# A nanobody against an ABM domain-containing protein

The surface this nanobody covers consists of a β-strand, the proline-rich loop leading into it and the end of a neighbouring helix. It belongs to an ABM domain-containing protein from a candidate division KSB1 bacterium.

Target sequence: MTILKLTVFIKPQKRTEFLQAMQSLILAAPPELGCLERAVYQRIDDENAYCCVQIWESQEKMAAHVNTDRFKALLGAIQVLGEKNELSQSVLYPLKAKAEIRP

Starting nanobody: QVQLVESGGGLVQPGGSLRLSCAASGFTGSINYMGWYRQAPGKQRELVARFASDGSTTYADSVKGRFTISGDNAKNTVYLQMNSLKPEDTAVYYCNAWERFEGVYVREIGYWGQGTQVTVSS

Residues are numbered sequentially along each chain, without an antibody scheme. All structures and outcomes here are model predictions, and none has been tested by experiment.

At the outset, the binder's CDR3 lies along the target's strand, with Val106, Glu108 and Gly110 making backbone hydrogen bonds to target Val40, Arg38 and Leu36, respectively. Binder Tyr33 and Arg50 meet the target's proline loop, while framework residues Tyr37, Arg45 and Trp112 surround target Leu33. In each round, a script makes one or more replacements in the incumbent, the best design so far, and the variant is compared with it.

## CDR1 and the base of CDR3

Round 1. Introducing N32L into the binder is predicted to keep its affinity about the same. Neither asparagine nor leucine at this CDR1 position makes steady contact with the target, so the added hydrophobic surface has no evident partner. The starting design remains the incumbent.

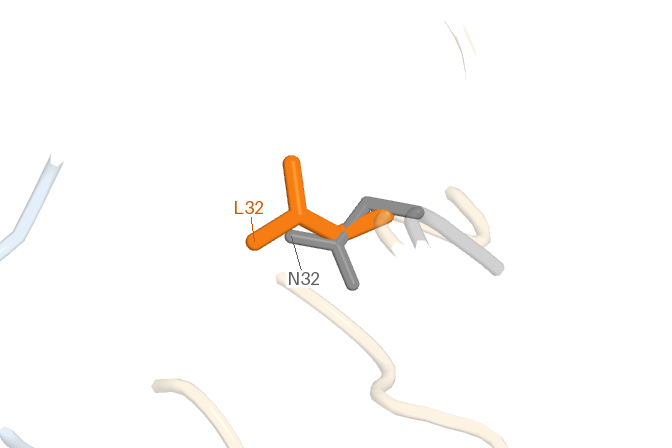
N32L, with no target residue near enough to draw; close-ups show the old side chain in gray, the new in orange and target residues in blue. In every panel, a dashed line is a polar contact in that particular model; the discussion ignores those that don't recur across predictions.

Round 2. W98L is expected to weaken the complex greatly. The binder's Trp98, at the base of CDR3, rests against target Pro31, Cys35, Leu36 and Glu37, and with leucine there the model finds no reliable binding arrangement. The broad indole ring probably bridges loop and strand in a way that a smaller side chain cannot. Tryptophan stays.

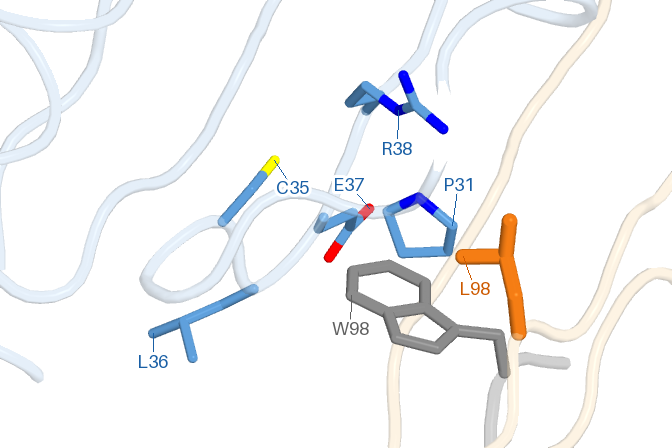
W98L beside target Pro31, Cys35, Leu36, Glu37 and Arg38.

## The CDR3 strand and CDR2

Round 3. Should the binder carry I109T, its predicted affinity falls. Ile109 in CDR3 packs against target Glu37, whereas threonine only grazes Leu36 and Glu37; binder Tyr105 also loses touch with target Leu19. Threonine keeps the β-branching that suits a strand, but seems to offer too little nonpolar surface. It is not retained.

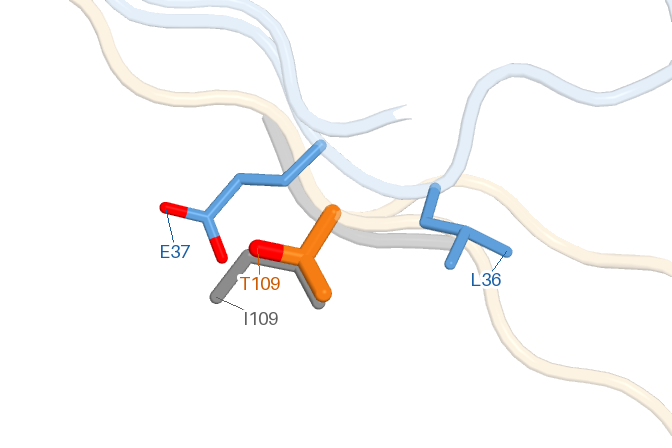
I109T with target Leu36 and Glu37.

Round 4. Introducing E108W lowers the computed affinity. The binder's Glu108 forms a salt bridge with target Arg38 and packs against it. Tryptophan keeps the backbone pairing but turns toward target Ala29, Pro30 and Pro31 and hydrogen-bonds to the Leu27 backbone, while binder Trp98 slips off target Cys35 and Glu37. The new contacts apparently do not repay the lost ones, the charge pair among them. The incumbent stands.

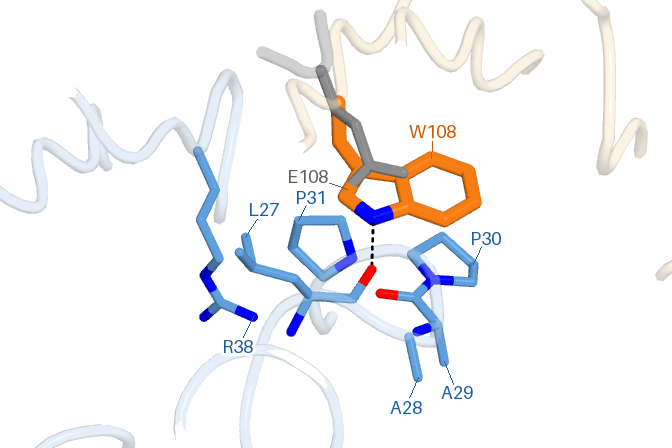
E108W among target Leu27, Ala28, Ala29, Pro30, Pro31 and Arg38.

Round 5. I109Y is expected to weaken the complex severely. Where isoleucine sat against target Glu37, tyrosine leaves the binder without a dependable modelled placement. Taken with the threonine result, this suggests that the site prefers a medium-sized aliphatic group to either a small polar one or a long ring. Ile109 is kept.

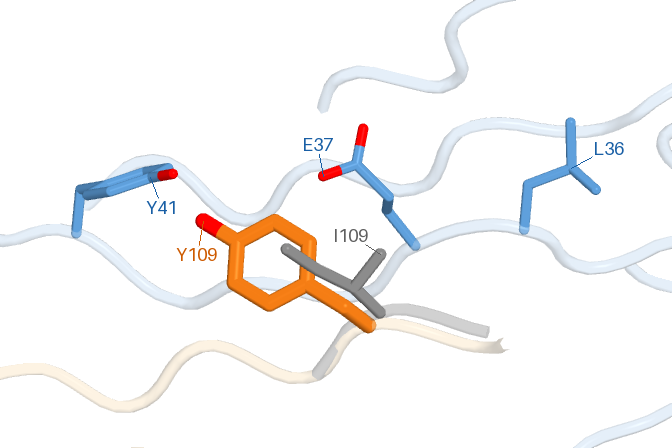
I109Y near target Leu36, Glu37 and Tyr41.

Round 6. With D54G, the binder's predicted affinity holds roughly steady. This CDR2 position has no lasting target contact as aspartate or glycine. Binder Tyr105 again loses its contact with target Leu19, at no apparent cost. The replacement is not carried forward.

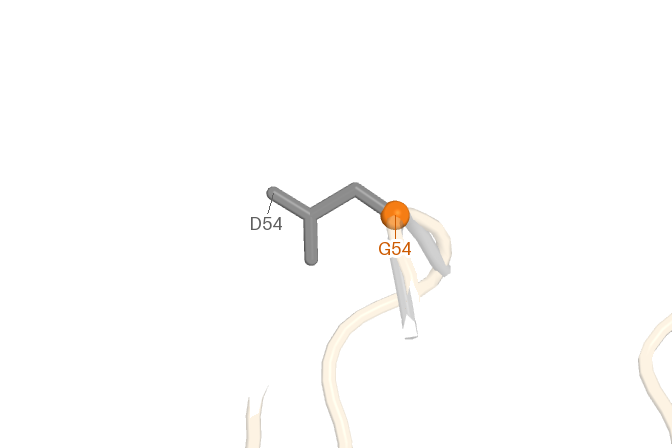
D54G, with no target residue close enough to be shown.

## CDR3 opposite the target's strand

Round 7. Introducing Y105A+E108L lowers the predicted affinity. The binder's Tyr105 lies against target Leu19, Val40, Gln42 and Tyr50, while alanine touches only Tyr41. Leu108 retains the backbone bond and packs against target Leu27 and Arg38, but cannot form a salt bridge. Either the missing ring or the missing charge could be responsible, and both replacements are dropped.

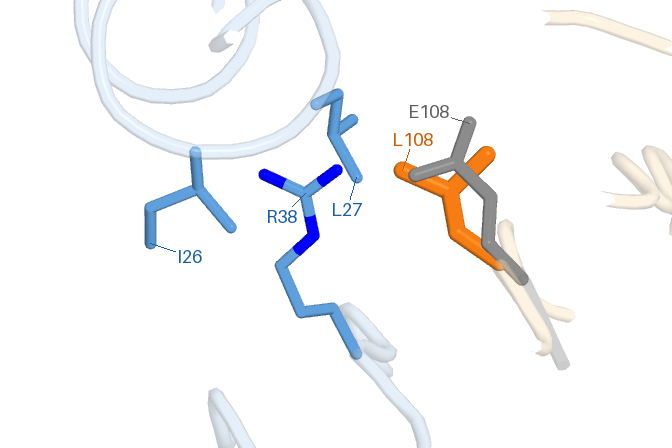
E108L with target Ile26, Leu27 and Arg38.

Round 8. G110N is expected to leave the strength of the complex essentially unchanged. Asparagine keeps glycine's backbone bond to target Leu36, packs against that residue and hydrogen-bonds to the Cys35 backbone. Binder Arg100 gains a bond to the target's Leu27 backbone, but binder Arg50, Trp98 and Tyr105 each give up some packing. Gains and losses may cancel, and the incumbent is unchanged.

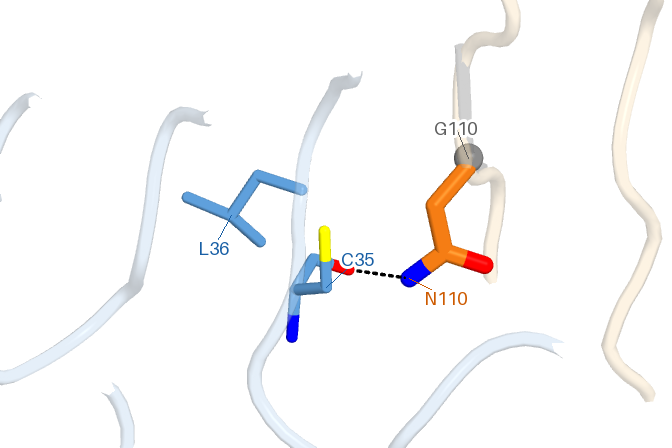
G110N next to target Cys35 and Leu36.

Round 9. Should the binder carry E108D+G110S, its predicted affinity rises. Aspartate preserves the salt bridge, packing and backbone bond to target Arg38 with a shorter side chain. Serine keeps the backbone bond to target Leu36 and adds packing there. Binder Arg100 now hydrogen-bonds to the target's Leu27 backbone, despite approaching the like-charged Arg38, and binder Arg50 shifts from target Pro30 to Pro31. The paired strands may fit more snugly, though neither replacement can be credited alone. This variant becomes the incumbent.

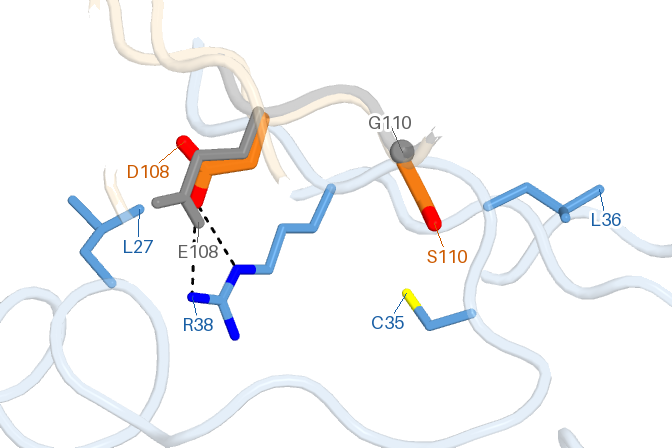
E108D+G110S with target Leu27, Cys35, Leu36 and Arg38.

Round 10. Introducing R107Y+D108N sharply lowers the computed affinity. In the incumbent, binder Arg107 pairs with target Glu37 and binder Asp108 with target Arg38. The variant neutralizes both binder residues and has no trustworthy docked arrangement. Loss of the complementary charges is a plausible cause, but this round cannot apportion it. Neither replacement is kept.

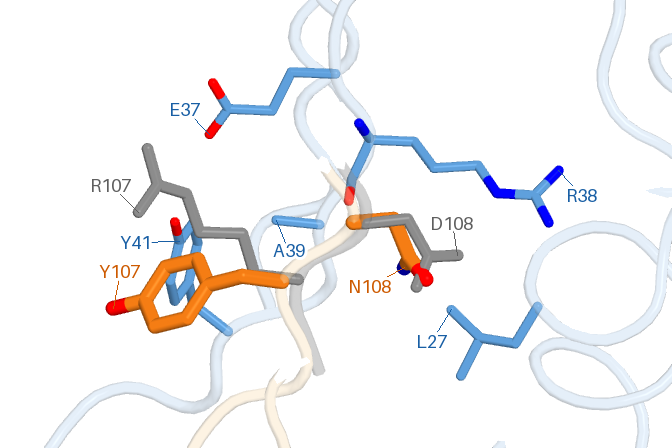
R107Y+D108N laid onto the earlier design's pose, with target Leu27, Glu37, Arg38, Ala39 and Tyr41.

## The CDR3 turn and its flanks

Round 11. R100K is expected to weaken the complex considerably. The binder's Arg100 packs against target Leu27 and hydrogen-bonds to its backbone, whereas lysine makes no steady contact. Binder Arg107 also loses its packing against target Glu37. Since the charge is conserved, the reach and hydrogen-bonding geometry of the guanidinium group probably matter. Arginine stays.

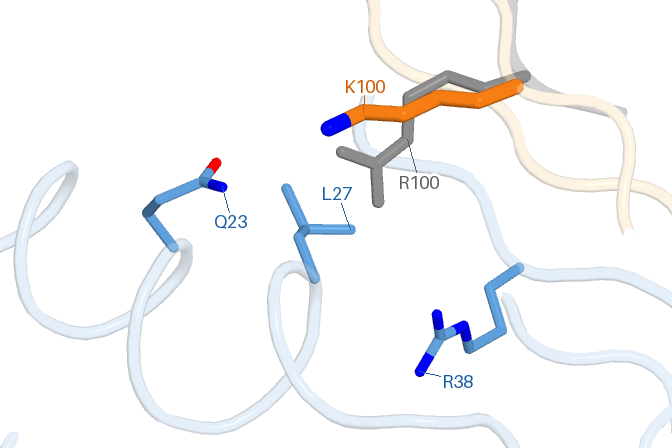
R100K near target Gln23, Leu27 and Arg38.

Round 12. With V104R, the binder's predicted affinity rises. Valine and arginine alike merely brush target Gln42 from this CDR3 position, so the contacts do not explain the gain. Arg104 joins Asp108 and Ser110 in the new incumbent.

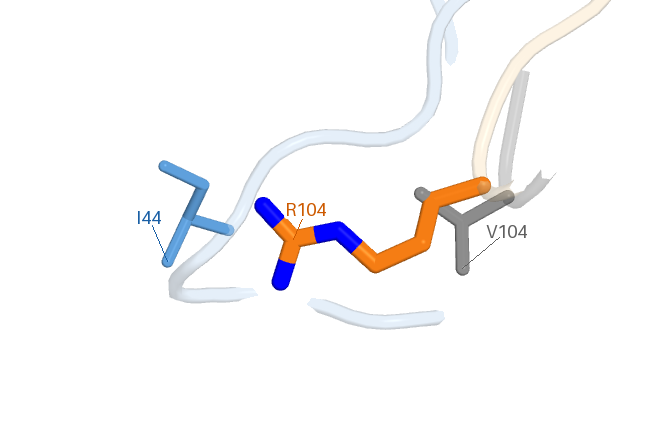
V104R near target Ile44.

Round 13. Introducing W98L+R107G greatly lowers the predicted affinity. The pair removes the binder's indole from target Pro31 and Cys35, and its arginine from target Glu37 and Ala39; no convincing complex emerges. W98L alone was already very damaging in the starting design, so little can be learned about Gly107. The incumbent stands.

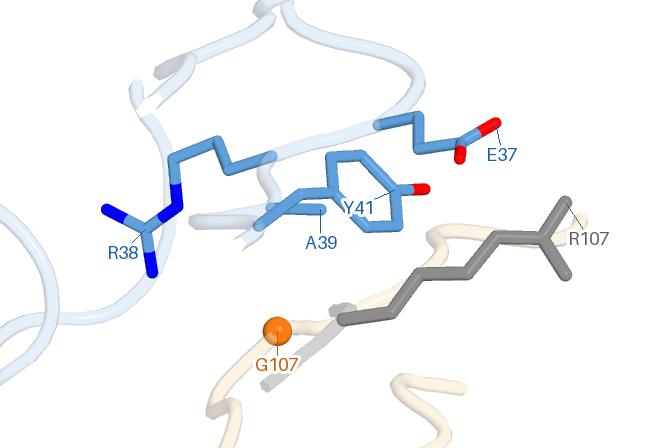
R107G opposite target Glu37, Arg38, Ala39 and Tyr41.

## CDR1 beside the proline loop

Round 14. Y33F is expected to leave the complex about as strong as before. The binder's tyrosine rests on target Pro31, while phenylalanine settles against Ala28, Ala29 and Pro30. Binder Arg50 and Trp98 also pick up target Pro30. The hydroxyl seems dispensable, with either ring finding a place on the loop. Tyr33 is retained.

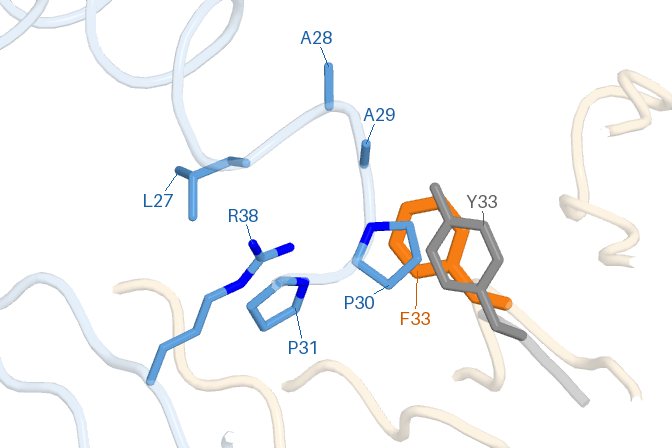
Y33F beside target Leu27 through Pro31 and Arg38.

Round 15. Should the present incumbent carry N32L, its predicted affinity rises. Asparagine has no steady contact, and leucine only just reaches target Arg38, which is too little to explain the result. The same replacement was neutral in round 1, so its effect may depend on the CDR3 changes made since. Leu32 is carried forward.

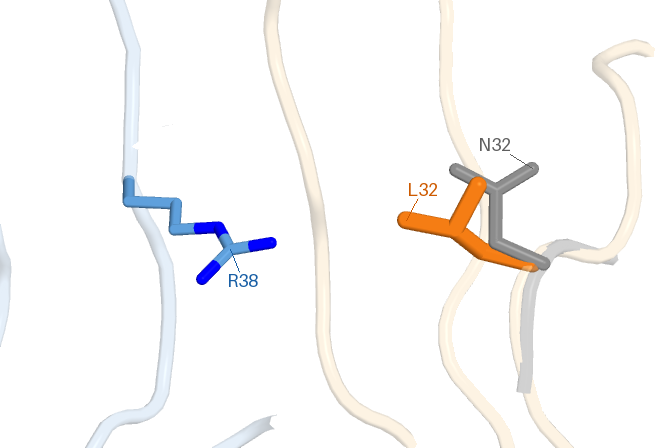
N32L with target Arg38.

## The paired strands

Round 16. Introducing R107Y alone lowers the computed affinity. Tyrosine still packs against target Glu37 and Ala39, but exchanges the Glu37 salt bridge for a hydrogen bond. It also removes a close approach of like charges with target Arg102, yet the ion pair appears to be worth more. The loss is milder than in round 10, hinting that D108N contributed there, although the backgrounds differ. Arg107 stays.

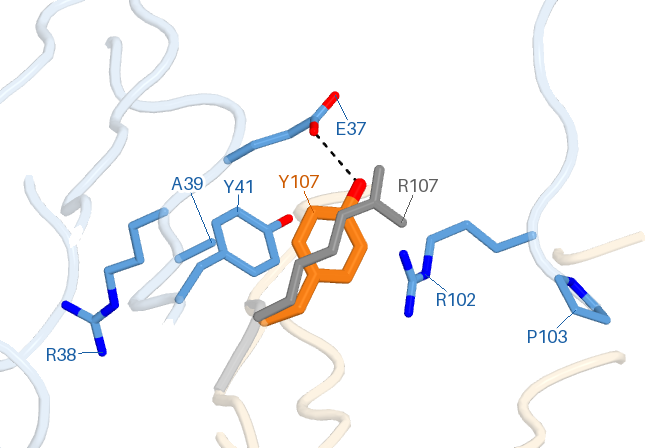
R107Y with target Glu37, Arg38, Ala39, Tyr41, Arg102 and Pro103.

Round 17. D108G is expected to weaken the complex drastically. Glycine keeps the backbone bond to target Arg38 but loses the salt bridge and side-chain packing, and its flexibility may loosen the strand. Every variant lacking an acid at binder position 108 has fared worse, which points to the charge pair as important. Aspartate is kept.

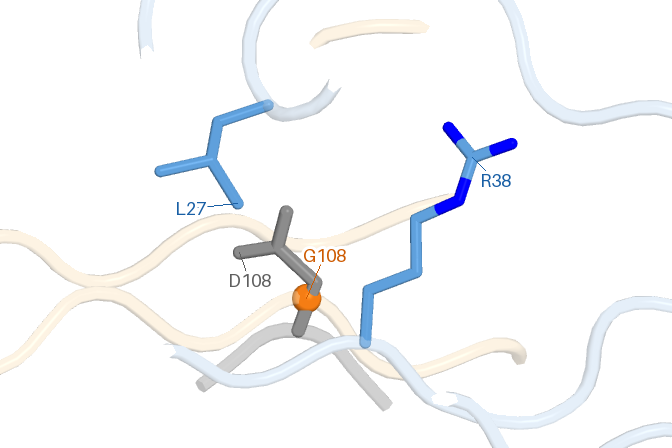
D108G beside target Leu27 and Arg38.

Round 18. With V106I, the binder's predicted affinity holds about steady. Both β-branched residues pack against target Leu27 and make the backbone bond to Val40. The extra carbon appears to be tolerated without benefit, and valine remains.

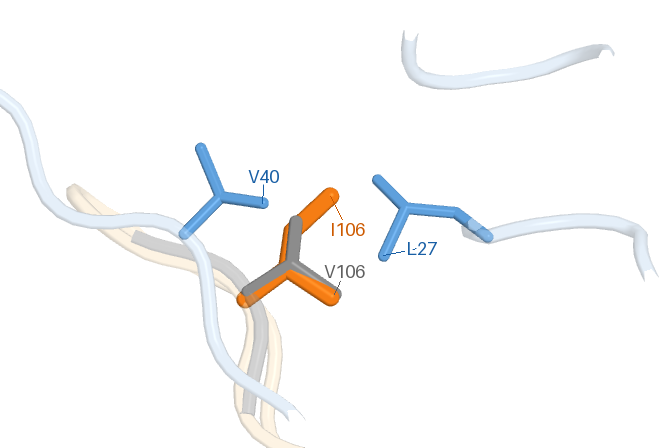
V106I with target Leu27 and Val40.

## The interface as a whole

The best design overall is the incumbent from round 15, carrying N32L+V104R+E108D+G110S. It is predicted to bind far better than the starting nanobody, with a confidently modelled interface.

Final sequence: QVQLVESGGGLVQPGGSLRLSCAASGFTGSILYMGWYRQAPGKQRELVARFASDGSTTYADSVKGRFTISGDNAKNTVYLQMNSLKPEDTAVYYCNAWERFEGRYVRDISYWGQGTQVTVSS

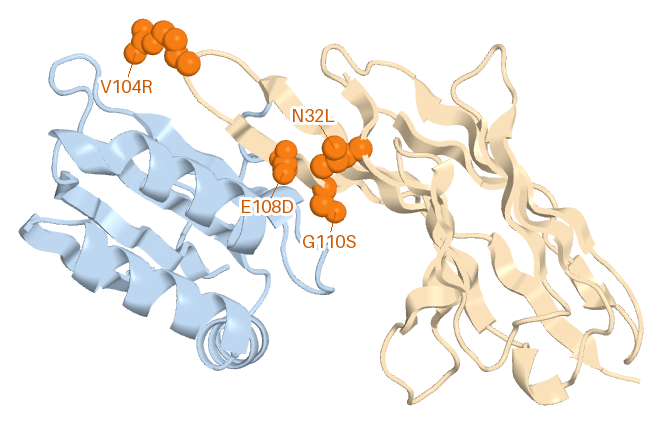
The final complex, with the target in pale blue, the binder in pale orange and side chains that differ from the start as orange spheres.

The predictions favor a CDR3 that pairs its backbone with target Leu36, Arg38 and Val40 and answers the strand's charges: arginine at binder position 107 for target Glu37, and an acid at 108 for target Arg38, best as aspartate together with Ser110. They also favor the binder's broad Trp98 against target Pro31 and Cys35, Arg100 at target Leu27, and aliphatic Ile109 against target Glu37.

Binder position 106 accepts valine or isoleucine, and position 33 either aromatic residue tried. Leu32 and Arg104 help in the final context for reasons the contacts leave open, and the framework contacts with target Leu33 persist but were never varied. The models argue against neutralizing either salt bridge, shrinking binder Trp98, substituting lysine for Arg100, or placing threonine or tyrosine at position 109.